Interviewer: How does a nanobody grip a helical surface where acidic side chains sit right beside greasy ones, with arginines nearby? That is the problem posed by this barstar domain-containing protein from Nocardiaceae.

The target sequence is: MAPTPTFPRGLSLLVADARRTAGIEEDLRALRPVRHVRGRRMPTVAALFDEFAAALQFPYYFGRNKDAFDECLGELADTVGADAVVLVLDADRLLNEQPTELPWFAQAVGATDASLVLQVRPGGADAVVDRFAAVGVHLPRIADPGA

The starting nanobody is: QVQLQESGGGLVQAGGSLRLSCAASERIDNFRAMGWFRQGPGKEREFAAAITRNFGLTYYADSVKGRFTISRDNDKNTVYLQMNSLKPDDTAVYYCAAGGPNSSTSFLQPSSFDYWGQGTQVTVSS

Folding the sequences together gives this model.
Amino acid sequence: MAPTPTFPRGLSLLVADARRTAGIEEDLRALRPVRHVRGRRMPTVAALFDEFAAALQFPYYFGRNKDAFDECLGELADTVGADAVVLVLDADRLLNEQPTELPWFAQAVGATDASLVLQVRPGGADAVVDRFAAVGVHLPRIADPGA
Amino acid sequence: QVQLQESGGGLVQAGGSLRLSCAASERIDNFRAMGWFRQGPGKEREFAAAITRNFGLTYYADSVKGRFTISRDNDKNTVYLQMNSLKPDDTAVYYCAAGGPNSSTSFLQPSSFDYWGQGTQVTVSS
Repeated sequence: MAPTPTFPRGLSLLVADARRTAGIEEDLRALRPVRHVRGRRMPTVAALFDEFAAALQFPYYFGRNKDAFDECLGELADTVGADAVVLVLDADRLLNEQPTELPWFAQAVGATDASLVLQVRPGGADAVVDRFAAVGVHLPRIADPGA
Repeated sequence: QVQLQESGGGLVQAGGSLRLSCAASERIDNFRAMGWFRQGPGKEREFAAAITRNFGLTYYADSVKGRFTISRDNDKNTVYLQMNSLKPDDTAVYYCAAGGPNSSTSFLQPSSFDYWGQGTQVTVSS
């Protein structure tokens, strides 16, 4: 039986360049709901709120605070789909200006049923792994579909 | 005009195996995804399995996961469905489907697929 890459619930790591990432996104969109958020647009928690709200279409009354974010993310299965995948592109850039907020982000994601895939280009994986390990989070690595 | 032709259906005893084939009139790597749907007596057409163009990601309905395997052969323009451990509830007309290069990403629904075969009957006796 040929191996098939899996996208588990919670946080996982995808190491892929831009072209491979685009192909994986296309394949995922054929099978399940996909949204992406751009790590380059999320150096702070405030920017993260804006990027997620736009990509996941949070309600007009979204309060742009941590409690509101947790609530909207908790509704993701109902609003986007039960098997939804959120691709966090260029995750090595996530919360760069507020690194002490990473424990909060990891906790918020861990409470959801969705798959959140942290994508980094080759060469950025160690930095992301180290950042999440420092807050007690192990990132399962998604198998390379082309390997 | 894209044409999909299923084959390999028939009568099989419960616990048995059957392999369906779907031959396409053009290259199957032109489609974003190909899949199998089935329609049992008195039921709506339901998703069974799909395979994607770029990296061959697969997805299965819960009712067939672990028993059915979808695969493809780009050189033969053919998609297969290997069905093992068949049950009477698997009795259905099985339809091959393909999504065009610009088709919607509304997956798991018939509307995700632009092209359909005529169907092949699978009957599982107890």

Designer: It has to cover the nonpolar patches while giving partners to any charges it buries. The structures and outcomes here all come from computation, with no affinity measured. Numbering runs sequentially along each chain, without an antibody scheme, and every swap is in the binder.

Interviewer: The first candidate carries A50P and N54M in CDR2. What do the old residues do?

Designer: A50 grazes target L31, while N54 hydrogen-bonds to target E26, D27 and the G23 backbone. Predicted affinity falls sharply, and the complex cannot be modelled reliably. Methionine cannot reproduce that polar network, and proline may distort the strand, so either could be responsible.

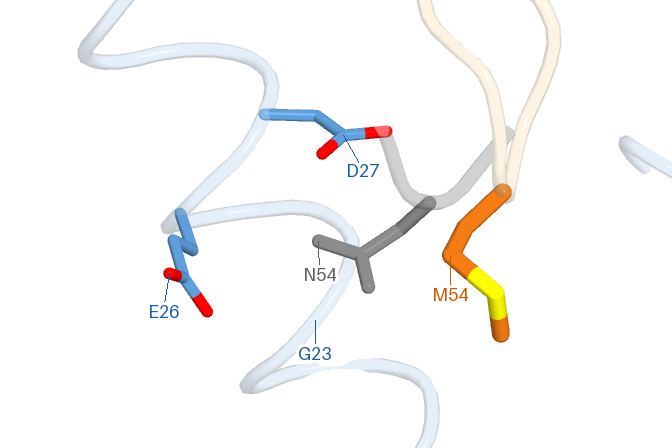
N54M is shown by target G23, E26 and D27, with the old side chain gray, the new one orange and target residues blue. The close-ups each come from a single predicted structure, whose polar contacts are dashed; the text goes by what most predictions agree on, which may be fewer bonds.

Interviewer: What about R53K with G56V?

Designer: R53 forms a salt bridge with target E26, and G56 brushes target D27. Predicted affinity is far lower, with no dependable placement. Lysine keeps the charge but has less reach, while valine may strain a turn suited to glycine.

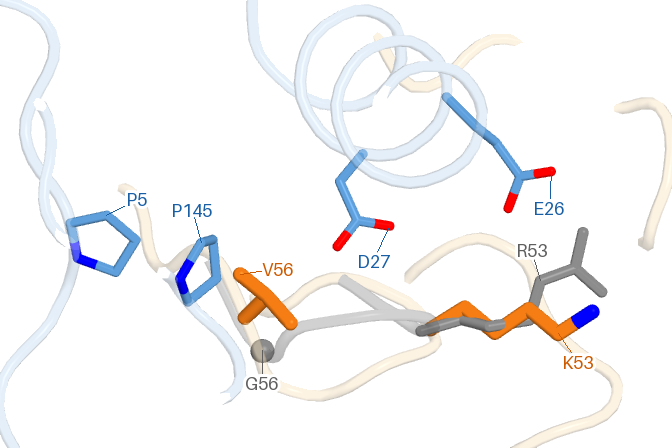
R53K and G56V are overlaid on the earlier pose, near target E26 and D27.

Interviewer: And R53Y with L57M?

Designer: Besides the R53 bridge, this alters L57, which rests against target P5, D27 and L28. The pair is expected to hurt badly, leaving the binding mode uncertain. Losing the charge opposite E26 is a plausible cause, though methionine may also fit poorly.

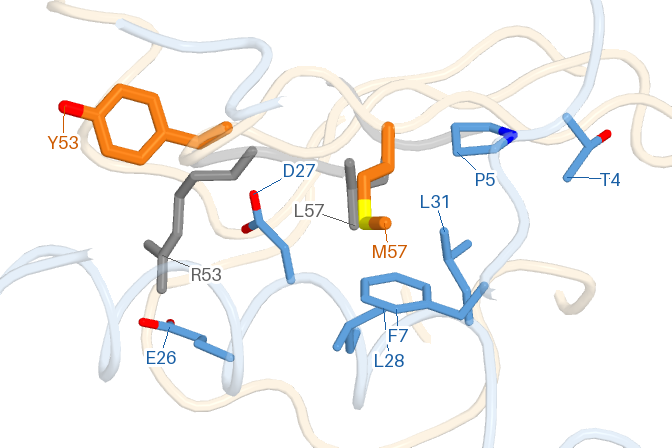
R53Y and L57M appear with target P5, E26, D27 and L28.

Interviewer: How do T52R and F107V fare?

Designer: T52 hydrogen-bonds to target D27 and touches L31. In CDR3, F107 lies against target A30, R32 and P33. Predicted affinity falls steeply, and no convincing complex emerges. Arginine may be too large for threonine's space, and valine covers less surface than the ring.

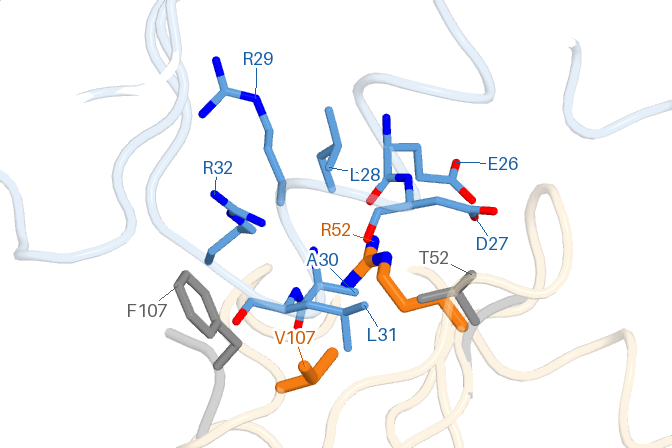
T52R and F107V are superimposed on the earlier pose, beside target D27, A30, L31 and R32.

Interviewer: Suppose the swaps are G56Y and Y59I.

Designer: G56 skims target D27, while Y59 leans on target L31 and hydrogen-bonds to D83. Predicted affinity is much lower, and the placement is unreliable. Isoleucine has no hydroxyl to offer D83, though replacing the glycine could matter as much.

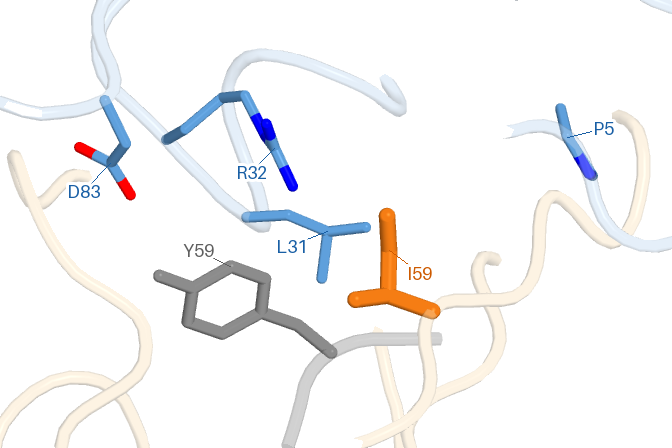
Y59I is drawn with target L31, R32 and D83.

Interviewer: What happens with F55S and F107W?

Designer: F55 covers target R20, G23, I24 and P145, and its backbone bonds to D27. F107 sits by target A30 through P33. These swaps are expected to hurt greatly, and the model settles on no clear arrangement. Serine probably leaves the first patch bare, while tryptophan may crowd the second.

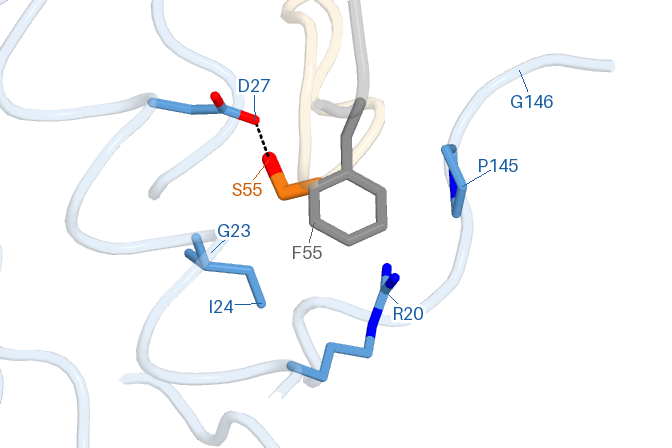
F55S is seen against target R20, G23, I24 and P145.

Interviewer: And F55Y with N102S?

Designer: F55 covers that same patch, and N102 in CDR3 has no lasting target contact. Predicted affinity rises, so this becomes the working design. Y55 retains phenylalanine's contacts and S102 gains none, so the contacts don't explain the improvement.

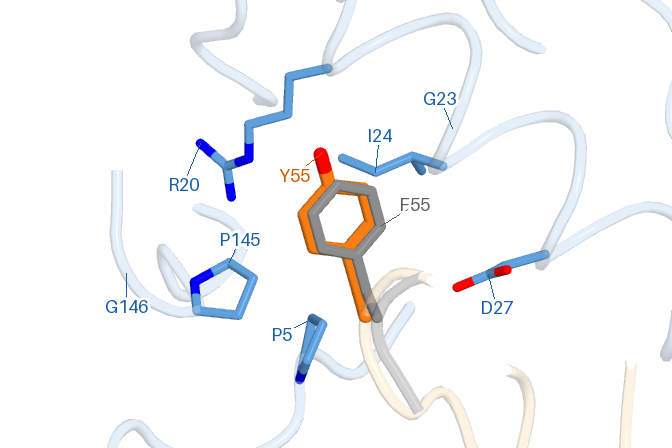
F55Y is shown among target R20, G23, I24 and P145.

Interviewer: What do S106L and L108R do in CDR3?

Designer: S106 only grazes target R29 and A30, and L108 touches target L31. Predicted affinity is higher, and both join the working design. L106 lies against target L31 and R32, while R108 hydrogen-bonds to the L31 backbone and forms a salt bridge with D83. Binder Y59 also gains contact with target R32. Added nonpolar coverage and charge pairing may both contribute.

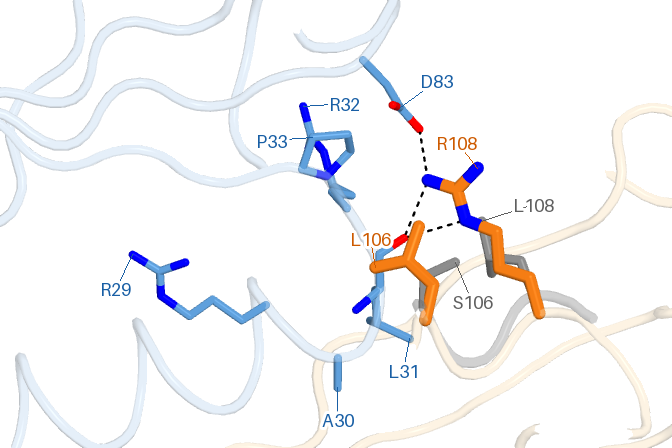
S106L and L108R appear beside target L31, R32 and D83.

Interviewer: Where do G56R and L106S lead?

Designer: G56 lightly touches target T4 and D27, and L106 has its contacts with L31 and R32. Predicted affinity falls a long way, with no trustworthy complex. Serine presumably gives up leucine's coverage, but earlier designs dock with S106, which casts suspicion on arginine at 56.

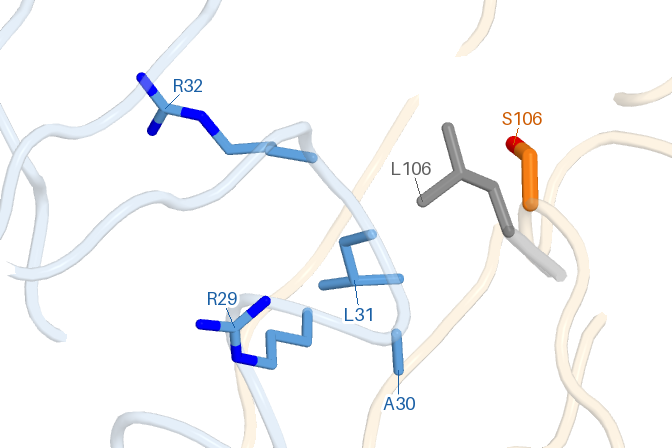
L106S is laid over the earlier pose, near target L31 and R32.

Interviewer: How about R32I, in the binder's CDR1, with Y55F?

Designer: Binder R32 hydrogen-bonds to the target E26 backbone, and Y55 covers the patch around target I24. Predicted affinity is about the same, so the working design stays. I32 rests against E26, and F55 keeps the ring's contacts. Unless the effects cancel, neither that arginine nor the tyrosine hydroxyl seems essential.

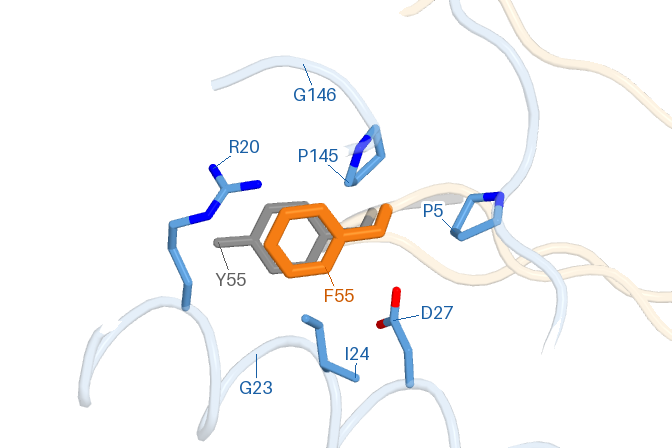
Y55F is drawn with target R20, G23, I24 and P145.

Interviewer: Take M34V with T52A.

Designer: M34 in CDR1 makes no steady target contact, while T52 bonds to target D27 and touches L31. Predicted affinity is far lower, and the docking is unresolved. Alanine removes a hydrogen-bonding group, but position 34 usually faces a nanobody's core, so valine could disturb the support beneath the loops.

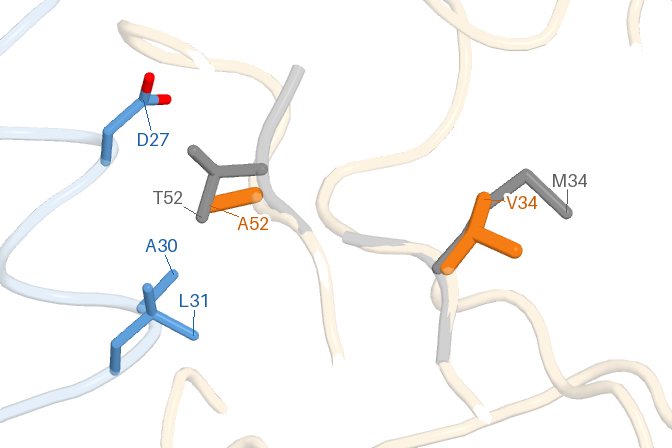
M34V and T52A are overlaid on the earlier pose, with target D27, A30 and L31.

Interviewer: And T52A alongside S103N, S104T and T105G?

Designer: T52 meets target D27 and L31 as before, and the three CDR3 residues have no steady contact in the working design. This set is expected to help and is carried forward. A52 loses the hydrogen bond but still touches both residues. G105 skims target R29 and A30, while N103 and T104 stay unengaged.

Elsewhere, the binder's G56 backbone now bonds to D27, and binder R32 forms a salt bridge with E26. The loops may settle more closely, though no single swap can take credit. Alanine is evidently tolerated here, making M34V the likelier culprit in the previous candidate.

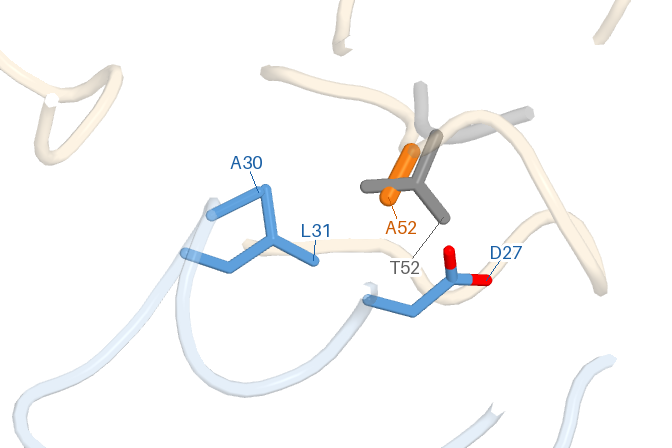
T52A is shown next to target D27, A30 and L31.

Interviewer: What of I51L with G105I?

Designer: I51 in CDR2 has no persistent target contact, and G105 brushes target R29 and A30. Predicted affinity falls heavily, without a credible placement. Isoleucine may crowd CDR3, although the start accommodates threonine there. Alternatively, leucine may shift CDR2 from underneath.

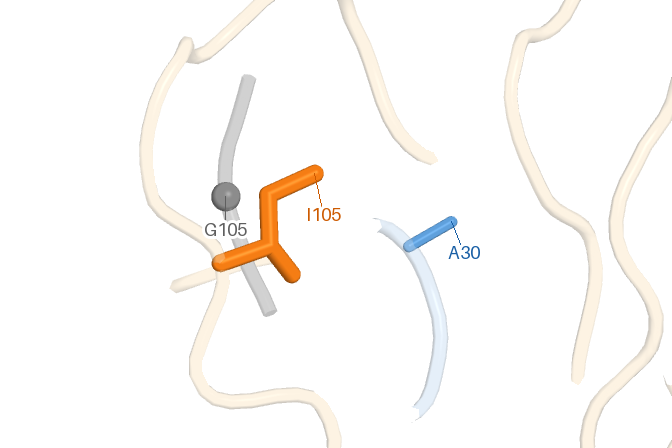
G105I is superimposed on the earlier pose, beside target A30.

Interviewer: How does L57V with F113L turn out?

Designer: L57 touches target P5, F7, D27 and L28, while F113 in CDR3 has no steady contact. Predicted affinity rises, giving a new working design. V57 keeps those neighbours, adds L31 and bonds to D27 through its backbone. L113 remains unengaged.

Binder T58 gains hydrogen bonds to the target P5 backbone, and binder R32 leaves E26 for the R29 backbone. The shorter valine may let the strand draw closer, though an indirect effect of F113L is possible.

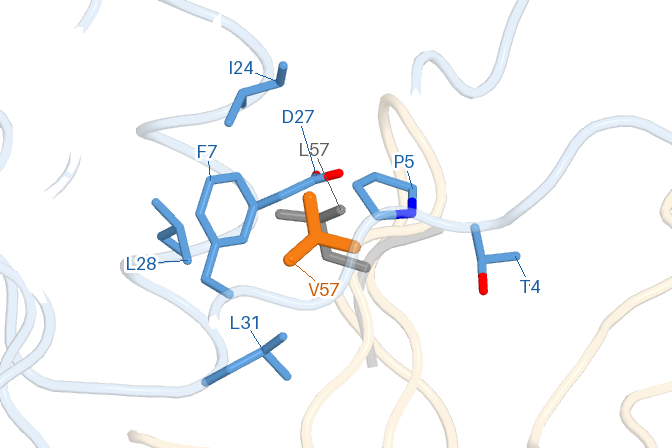
L57V appears among target P5, F7, D27, L28 and L31.

Interviewer: What about R53K, G56W, G105H and L106E together?

Designer: R53 pairs with target E26, and the G56 backbone bonds to D27. G105 grazes target A30, and L106 lies on R32 and P33. Predicted affinity is lower, so the working design stands.

K53 loses the salt bridge and merely brushes D27, and binder N54 loses its bond to the G23 backbone. W56 keeps its backbone bond and reaches target T4 and P145, so a large residue can fit there. H105 still grazes A30, and E106 touches L31, R32 and P33 without a salt bridge. Weakened polar anchoring in CDR2 probably outweighs the added contact.

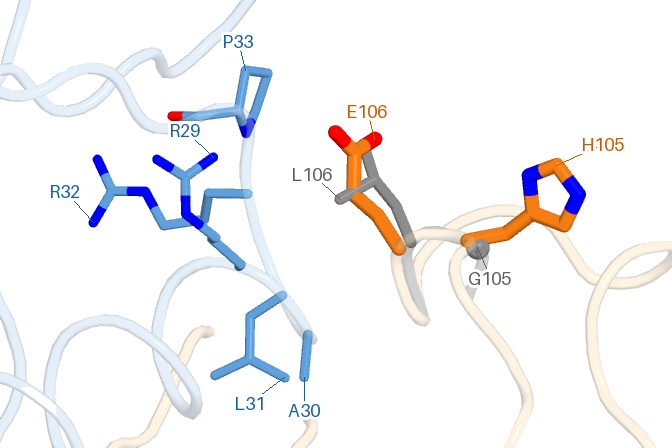
G105H and L106E are drawn with target A30, L31, R32 and P33.

Interviewer: Which design is best overall?

Designer: The one that adds L57V and F113L to the swaps already kept: F55Y, N102S, S106L, L108R, T52A, S103N, S104T and T105G. Its predicted affinity is far higher than the start's, and its interface is modelled with confidence.

Its sequence is: QVQLQESGGGLVQAGGSLRLSCAASERIDNFRAMGWFRQGPGKEREFAAAIARNYGVTYYADSVKGRFTISRDNDKNTVYLQMNSLKPDDTAVYYCAAGGPSNTGLFRQPSSLDYWGQGTQVTVSS

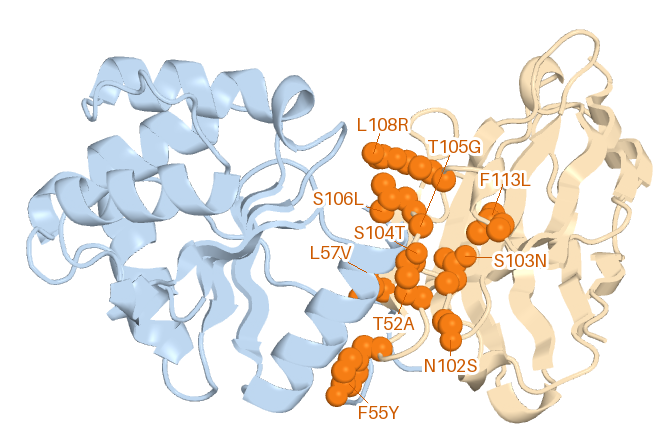
The whole final complex shows the target in pale blue and the binder in pale orange, with side chains that differ from the start as orange spheres.

Interviewer: So what does this target want from a binder?

Designer: The predictions favor a CDR2 that surrounds target D27 with hydrogen bonds, from N54 and the backbone of binder residues 54 through 57. They favor arginine at 53 opposite target E26, an aromatic ring at 55 over I24, and compact nonpolar residues at 52 and 57 beside L31. Binder T58 bonds to target P5 and T6, Y59 to D83, and framework D62 pairs with R9.

In CDR3, the preferred combination has leucine at 106 against target R32 and P33, F107 with its backbone bonded to A30, and arginine at 108, which ends up bonding to the A82 backbone.

Candidates that replace R53, N54, G56, Y59 or F107, strip the ring from 55, put arginine at 52, or alter M34 or I51 all have lower predicted affinity. Those swaps always come with others, so the case for avoiding each is an inference.